# Reading a nanobody's interface, one substitution at a time

The target is a MarR-family transcriptional regulator from Bartonella.

Target sequence: MKNANQSVLFIDLLFKVSRKLRNLLDARIREHGLTLARALTLSALKDQDDFFQKNLAEELGIEHATLVRLIDALEEQGLVVRNVAEDDRRAKRVTLTPEGRETVEEIEAYASELSRDVMSGIKETGIVGAMGVLQHIADAVEKEGHA

Starting nanobody, the first working design, with residues numbered sequentially along the chain: QVQLQESGGGLVQAGGSLRLSCAASERLSSFIAMGWFRQGPGKEREFAAAIRWSSGSTYYADSVKGRFTISRDNDKNTVYLQMNSLKPDDTAVYYCAASTLFGGYKNFKPEEVSYWGQGTQVTVSS

Folding the sequences together gives this model.
């Protein structure tokens, strides 16, 4: 497999596919009245019911100032609320409203159907194999960051 | 190209019942919610009922709560409106509506509707 050119070509393809998938998702999500950034923010909040804002920005891989603007927009839409933490008045938690939870459910149902369409015709063994490769790369990247 | 086809309208005496149906011409994974609006004589089109496709949550205008029931059949891409205890004030053209917007019926605004049906007349005689 396996000269250095294959590894370079794979990484290049991974970047190109990631960009194309993000662009497709953003375009489709915008047709439904949200941006991809807002949708991803809402999905992250579903997985952990309340989040300190600094931890949420880290989870999403974005600047704190960018997250503040996203949360402002979502709060104006009635999808999230900010609360001051009981044990630290300087720390703010972000939680989904009931309407926000309904909206995340709709987003996730839509995303699941879109993912199924994009992945149509790919054998499950191929998907599992690819997941293994991606996880190996993720682990190696993490190790390089600590060396 | 999506078409919404209403049926079941007609003339009924006060206190009677009607069941409206609305079928979408094709299965649409992008439908987020479906429902009904109505427009009475000399009035603006107003929200009556909606159902969110993913959760099955239902919403009703105060004027119809307890009397109307919305339901869905996902396999047939169809929503139904069971209208009981009808009053002359329920006389209106009833429009099937579908939204592709996340949270699309939460504010019950006609401008957020993506597809409208042609309407079916319901007339309730006193």
């Amino acid at each position: 497999m396996k000269n250095a050119n294959q590894s370079v070509l794979f990484i290049d393809l991974l970047f190109k596919v990631s960009r194309k998938l993000r662009n497709l998702l953003d375009a489709r999500i915008r047709e439904h009245g949200l941006t991809l950034a807002r949708a991803l923010t809402l999905s992250a909040l579903k997985d952990q019911d309340d989040f300190f804002q600094k931890n949420l920005a880290e989870e999403l891989g974005i600047e704190h100032a960018t997250l503040v603007r996203l949360i402002d927009a979502l709060e104006e839409q009635g999808l999230v609320v900010r609360n001051v933490a009981e044990d630290d008045r300087r720390a703010k938690r972000v939680t989904l409203t009931p309407e926000g939870r309904e909206t995340v459910e709709e987003i996730e149902a839509y995303a699941s159907e879109l993912s199924r369409d994009v992945m149509s015709g790919i054998k499950e063994t191929g998907i599992v194999g690819a997941m293994g490769v991606l996880q190996h790369i993720a682990d190696a990247v993490e190790k390089e960051g600590h060396a | 190209q999506v078409q919404l086809q209403e049926s079941g309208g007609g003339l009924v005496q006060a206190g009677g019942s009607l069941r409206l149906s609305c079928a979408a011409s094709e299965r649409l994974s992008s439908f987020i919610a479906m429902g009904w609006f109505r427009q009475g004589p000399g009035k603006e089109r107003e929200f009556a009922a909606a159902i969110r496709w993913s959760s099955g949550s239902t919403y009703y205008a105060d004027s119809v709560k307890g009397r109307f029931t919305i339901s869905r059949d996902n396999d047939k891409n169809t929503v139904y409106l069971q209208m009981n205890s009808l009053k002359p004030d329920d006389t209106a053209v009833y429009y099937c509506a579908a939204s592709t917007l996340f949270g699309g019926y939460k504010n019950f605004k006609p401008e957020e509707v993506s597809y409208w049906g042609q309407g079916t007349q319901v007339t309730v005689s006193s």

The structures and the changes in binding described here are all computed by a model; none has been measured.

## S55E

Q: In CDR2 of the nanobody, Ser55 hydrogen-bonds to the target's Glu102. What happens when this small polar residue becomes a larger, negatively charged Glu?

A: The variant is predicted to be harmful, and Ser55 stays. The model cannot place Glu55 with any certainty, so no new contact can be read. A likely reason is charge: Glu102 is acidic, and a second acid beside it should be repelled.

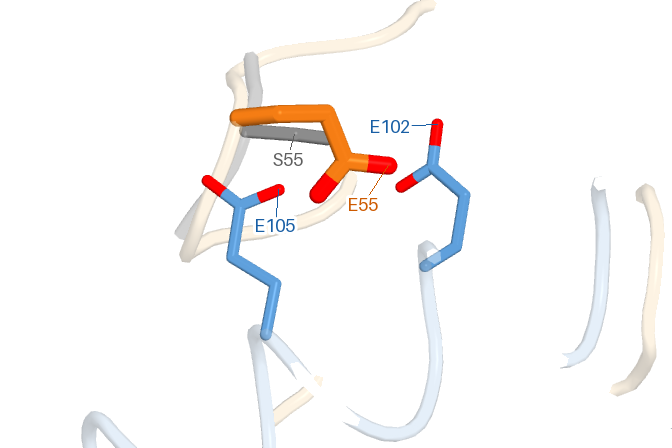
Close-up of S55E laid onto the earlier design's pose, with the old side chain in gray, the new one in orange, and the target's Glu102 and Glu105 in blue. In every panel, a dashed line is a polar contact in that particular model; the description keeps to bonds found in a majority of the models.

## Y105F

Q: Tyr105 lies in CDR3 but holds no lasting contact with the target. Does it matter if its hydroxyl is removed, leaving Phe?

A: This variant scores above the working design and replaces it, so Phe105 is carried forward. The new side chain makes no lasting contact either. The one gain is elsewhere, where the binder's Ser55 now also packs against Glu102. These contacts do not really explain the predicted improvement.

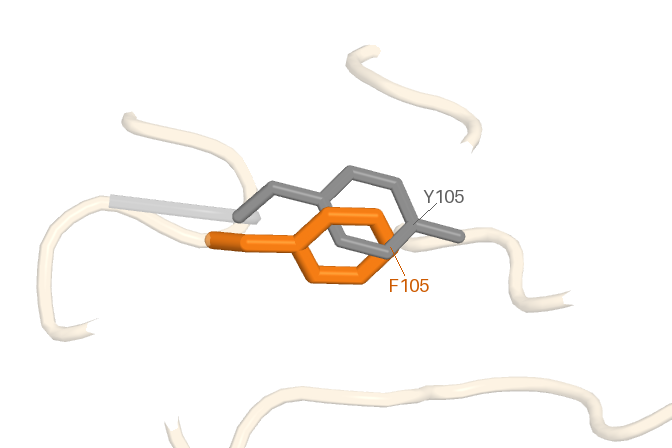
Close-up of Y105F, where no target residue is close enough to be drawn.

## L101I

Q: Leu101, in CDR3, packs against the target's His32. Would Ile, a greasy side chain of the same size but a different shape, do the job as well?

A: It is predicted to be harmless, with no real difference either way, and the working design keeps Leu101. Ile101 packs against His32 just as Leu did. Presumably one aliphatic side chain serves about as well as the other here.

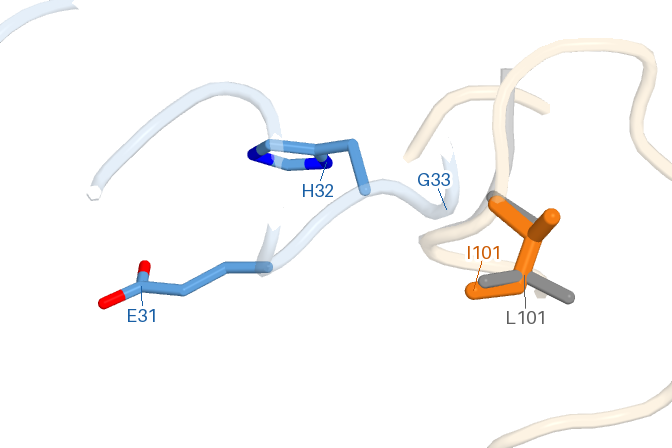
Close-up of L101I, with the target's Glu31, His32 and Gly33.

## K106E

Q: Lys106, also in CDR3, uses its side chain to hydrogen-bond to the backbone of the target's Gln77, and it packs against Glu99. What follows from reversing its charge?

A: Predicted binding falls a long way, so Lys106 remains. No trustworthy position emerges for Glu106. The probable cause is again charge, since a positive residue next to the acidic Glu99 has become a negative one.

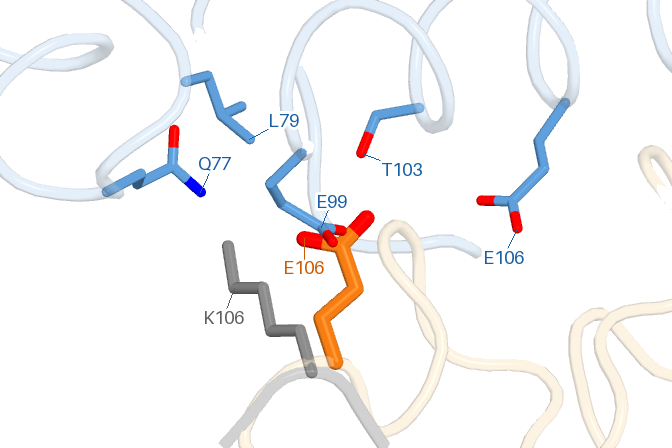
Close-up of K106E laid onto the earlier design's pose, with the target's Gln77, Leu79, Glu99, Thr103 and Glu106.

## S99T + T100I + L101R

Q: Three neighbors in CDR3 change together. Ser99 has no lasting contact, Thr100 makes only slight contact with the target's Glu31 and His32, and Leu101 packs against His32. What does the trio do?

A: It scores above the working design, and all three substitutions are carried forward. Arg101 packs against both His32 and Gly33, Ile100 hydrogen-bonds to His32 through its backbone, and Thr99 still touches nothing lastingly. In CDR2, Arg52 gains a hydrogen bond to Thr103, Ser54 gains one to Glu106, and Tyr59 packs against Glu99. In exchange, Ile32 loses its packing on His32 and Glu106, and Ser55 its packing on Glu102. The longer Arg may help by reaching more of the target, but the three were never separated, so none can claim the gain.

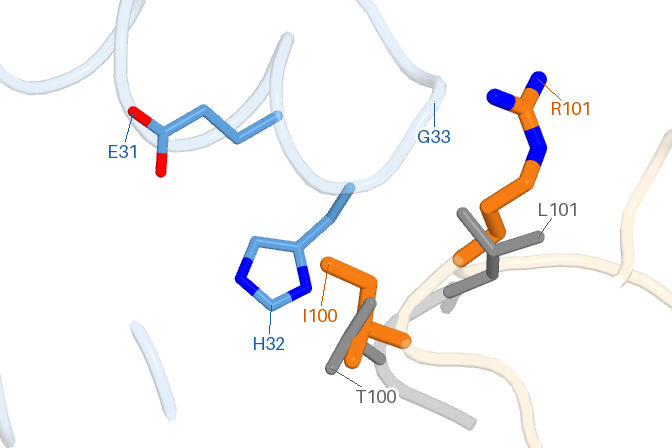
Close-up of L101R and T100I, with the target's Glu31, His32 and Gly33.

## S54Y

Q: Ser54 in CDR2 now hydrogen-bonds to the target's Glu106. Can a large aromatic Tyr take its place?

A: The model expects serious harm, and Ser54 is kept. Tyr54 packs against Ala109 instead, and the bond to Glu106 is gone. So are Tyr59's packing on Glu99 and the hydrogen bond from Phe105's backbone to Glu99. Tyr is probably too bulky for this spot, pushing its neighbors out of their contacts.

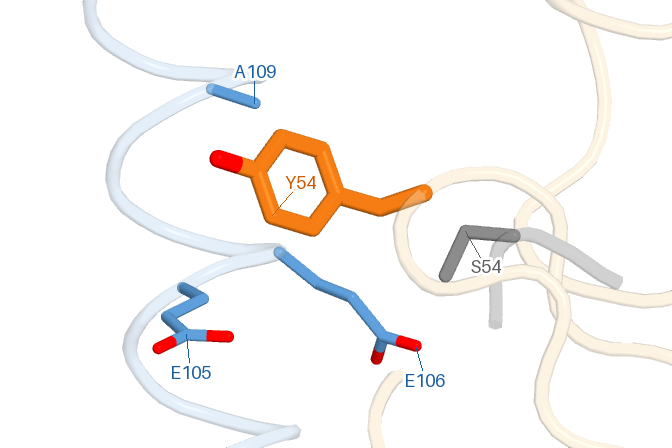
Close-up of S54Y, with the target's Glu105, Glu106 and Ala109.

## S114D

Q: Ser114 sits toward the end of CDR3 and has no lasting contact with the target. Is a negative charge tolerated there?

A: Not well: the variant scores below the working design, and Ser114 stays. Asp114 touches nothing lastingly, yet contacts shift elsewhere. Arg52 loses its hydrogen bond to Thr103, Ser54 its bond to Glu106, and Tyr59 its packing on Glu99, while Ile32 regains His32 and Glu106 and Ser54 packs on Glu106. How a residue without contacts causes this is not clear from the model.

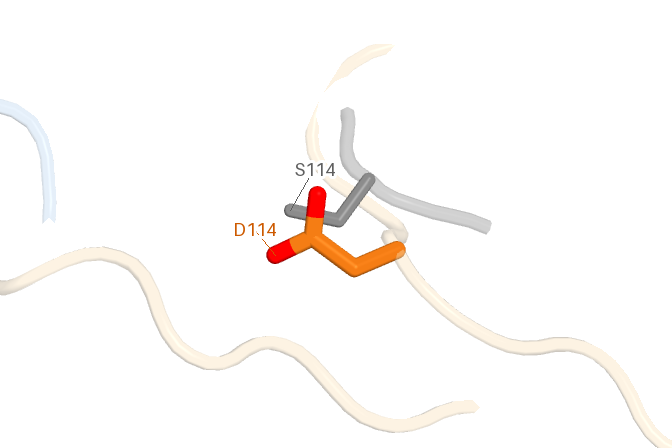
Close-up of S114D, where no target residue is close enough to be drawn.

## F105Y

Q: Phe105 hydrogen-bonds to the target's Glu99 through its backbone. What if the original Tyr returns, now that its surroundings have changed?

A: Nothing much: the substitution is predicted to be harmless, and the working design keeps Phe105. Tyr105 has no lasting contact. Arg52 loses its salt bridge with Glu99 and Lys106 its backbone hydrogen bond to the same residue, though Lys106 now packs there and Ser54 packs on Glu106. The gains and losses perhaps offset each other, which suggests that any preference for Phe over Tyr is weak in this context.

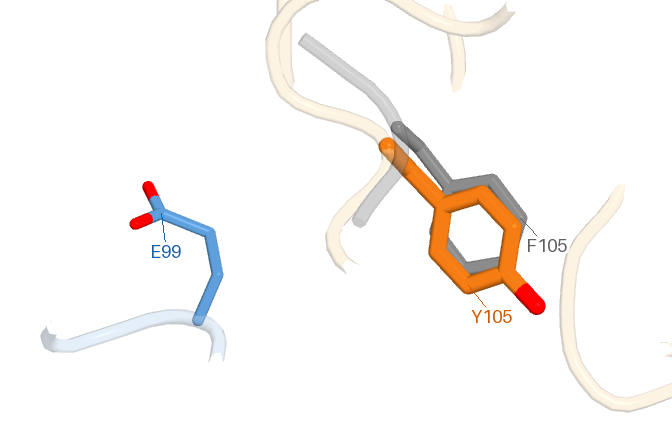
Close-up of F105Y, with the target's Glu99.

## S57F

Q: Ser57, in CDR2, hydrogen-bonds to the target's Glu102. Could a broad, greasy Phe make up for that bond by packing?

A: It is predicted to be harmful, so Ser57 remains. Phe57 does pack against Glu102, but the hydrogen bond disappears. Arg52 also loses its salt bridge with Glu102 and its hydrogen bond to Thr103, and Ser54 loses its bond to Glu106. A likely reason is that a nonpolar ring is a poor partner for a charged Glu.

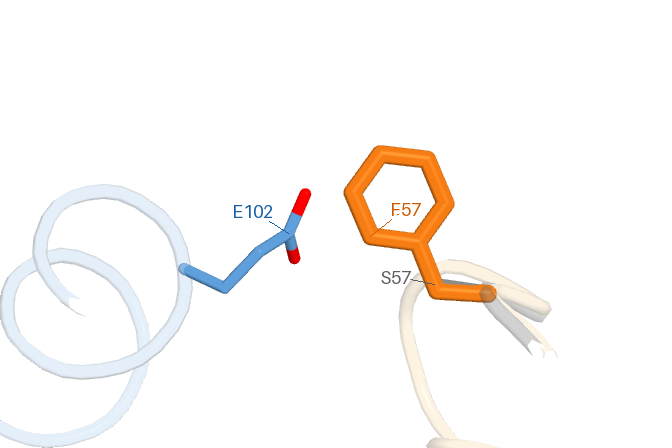
Close-up of S57F, with the target's Glu102.

## F108W

Q: Phe108 is another CDR3 residue without a lasting contact. What does a larger aromatic, Trp, do in its place?

A: The variant scores above the working design, and Trp108 is carried forward. Trp108 does not hold on to the target either; the recorded gain is a hydrogen bond from the binder's Tyr59 to Glu102. Why a change at 108 should bring that about, the contacts do not say.

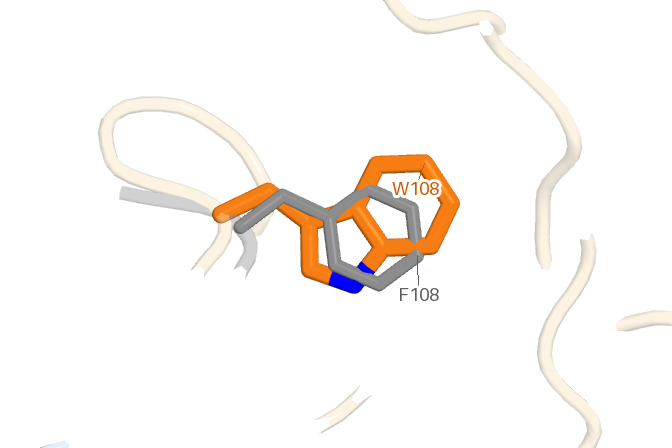
Close-up of F108W, where no target residue is close enough to be drawn.

## F105W

Q: Position 105 again, where Phe105's backbone bonds to the target's Glu99. If Phe and Tyr can both sit here, can the still larger Trp?

A: This time the predicted loss is large, and Phe105 stays. Trp105 keeps the backbone bond to Glu99, but Gly103 loses its backbone bond to Thr103 and Lys106 its backbone bond to Glu99. Tyr59 trades its packing on Glu99 for a hydrogen bond. Size is the plausible culprit, with the bigger ring disturbing the loop around it.

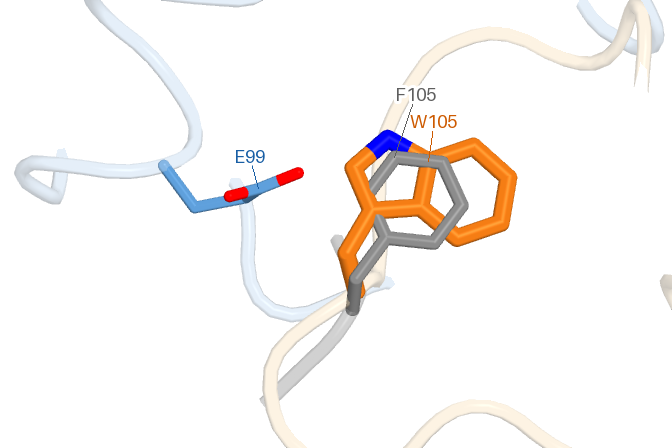
Close-up of F105W, with the target's Glu99.

## S54V + S55K + F105L

Q: Ser54 hydrogen-bonds to the target's Glu106, Ser55 to Glu102, and Phe105 to Glu99 through its backbone. What if all three change, with a positive charge arriving at 55?

A: The combination scores below the working design, and none of it is kept. Lys55 does form a salt bridge, with Glu105, and Leu105 keeps the backbone bond to Glu99. Val54, however, has no lasting contact, and Thr103 loses its bonds from both Arg52 and Gly103, though Arg52 newly packs on Glu106. Val cannot replace the side-chain hydrogen bond of Ser54, which may be part of the cost, but the three effects cannot be separated.

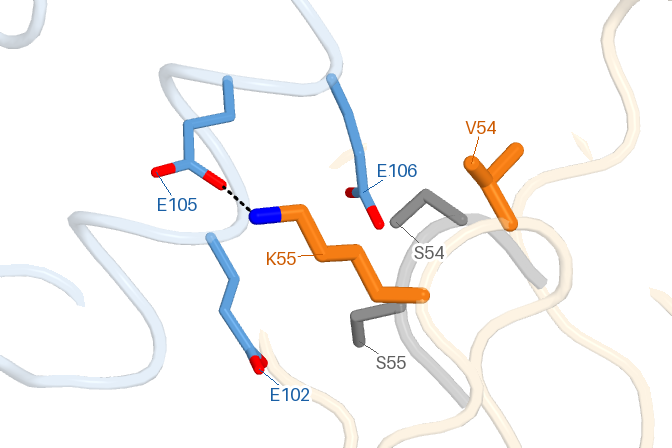
Close-up of S55K and S54V, with the target's Glu102, Glu105 and Glu106.

## R52F + F102L + F105V

Q: Arg52 in CDR2 forms salt bridges with the target's Glu99, Glu102 and Glu106, packs on Glu102, and hydrogen-bonds to Thr103. Phe102 packs on His32, Leu34, Glu106, Ile107 and Tyr110 and pairs with His32 backbone to backbone. Phe105 bonds to Glu99 through its backbone. What if all three become nonpolar residues of other shapes?

A: Predicted binding drops sharply, and the working design is unchanged. None of the three new residues can be placed reliably. Losing Arg52's positive charge among three acids is a likely contributor, though the shared blame cannot be divided.

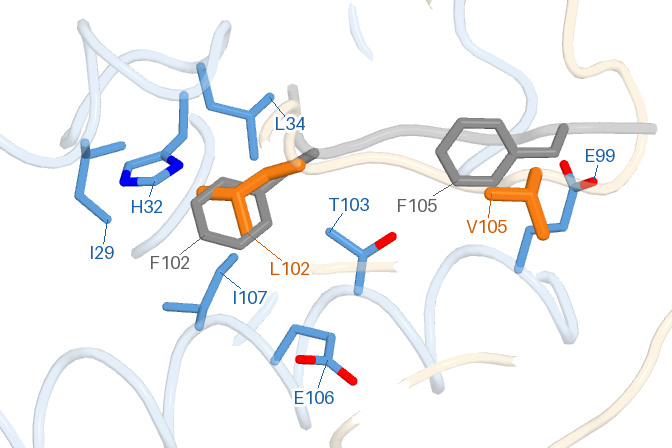
Close-up of F102L and F105V, with the target's Ile29, His32, Leu34, Glu99, Thr103, Glu106 and Ile107.

## R52I + S54A + F105L

Q: Here Phe102 is left alone. Arg52, with its salt bridges to the target's Glu99, Glu102 and Glu106, becomes Ile; Ser54, bonded to Glu106, becomes Ala; and Phe105, with its backbone bond to Glu99, becomes Leu. Does the interface hold?

A: The model again predicts severe harm, and all three originals stay. No dependable contacts can be read for the new residues. Ile carries no charge to answer the acids, which probably matters, but Ser54 and Phe105 changed as well.

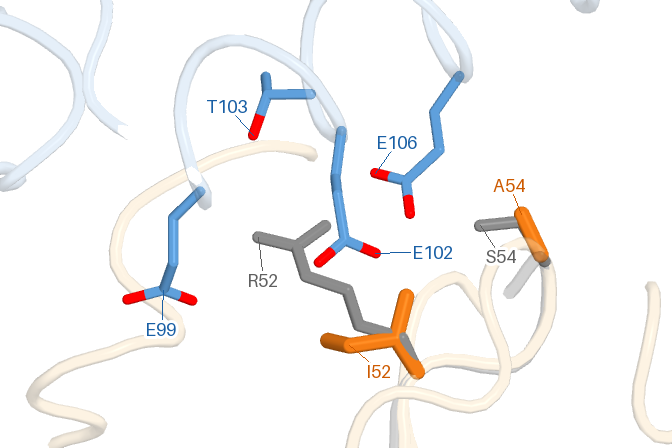
Close-up of R52I and S54A laid onto the earlier design's pose, with the target's Glu99, Glu102, Thr103 and Glu106.

## G104A

Q: Gly104, in CDR3, only grazes the target's Gln77, Leu79 and Glu99. What does one added methyl group do?

A: It is predicted to be helpful, and Ala104 joins the working design. Ala104 packs against Gly78 and Glu99. Tyr59 gains a hydrogen bond to Glu99 and Arg52 packs on Glu106, while Arg52 gives up its bond to Thr103. The methyl probably fills a little space that Gly left open.

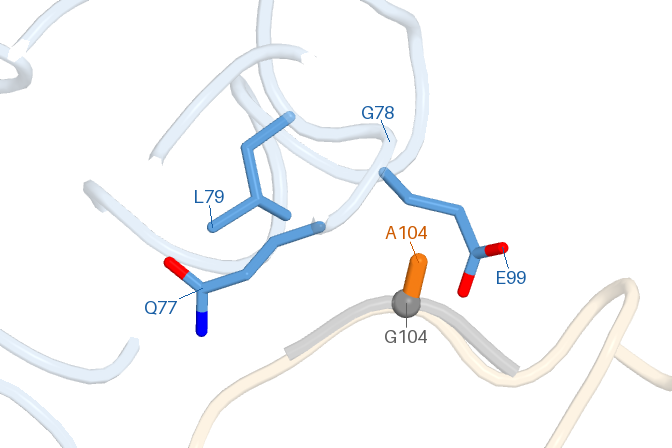
Close-up of G104A, with the target's Gln77, Gly78, Leu79 and Glu99.

## The final design

The last working design is also the overall best, and it is predicted to bind far better than the starting nanobody. It carries Y105F, S99T + T100I + L101R, F108W and G104A.

Final nanobody sequence: QVQLQESGGGLVQAGGSLRLSCAASERLSSFIAMGWFRQGPGKEREFAAAIRWSSGSTYYADSVKGRFTISRDNDKNTVYLQMNSLKPDDTAVYYCAATIRFGAFKNWKPEEVSYWGQGTQVTVSS

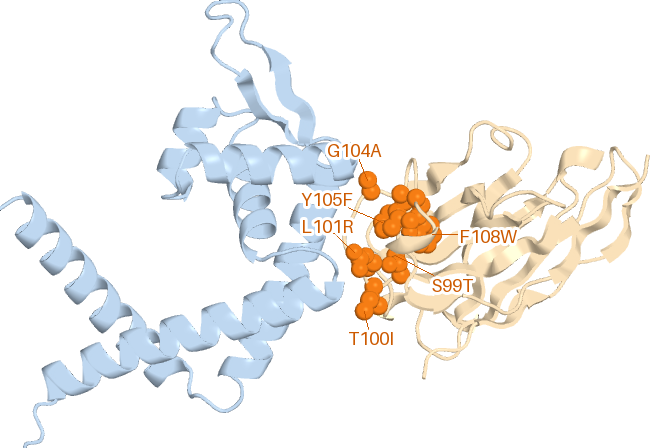
The whole final complex, with the target in pale blue, the binder in pale orange, and the side chains that differ from the start as orange spheres.

## What this target wants from a binder

The target presents a cluster of acids, Glu99, Glu102 and Glu106, and the predictions favor answering it with positive charge and small polar groups. Arg52 is the center of this: both variants that lose it fare very badly, though always alongside other changes. Lys106 should not become acidic. At 54, 55 and 57, small Ser residues are favored. Tyr at 54, Glu at 55 and Phe at 57 are each predicted to do harm on their own, while Lys at 55 was tried only in company and remains open.

Around His32, Phe102 supplies the broad aromatic contact, reaching Leu34, Ile107 and Tyr110 too; its one replacement came in a group, so its importance is likely rather than shown. Position 101 accepts Leu or Ile about equally, and Arg arrived with a favorable trio. At 104, the small step from Gly to Ala is favored. At 105, Phe or Tyr will do, but Trp is best avoided.

Residues that do not touch the target can still count: Trp is favored at 108, and Asp is disfavored at 114, for reasons the contacts leave open.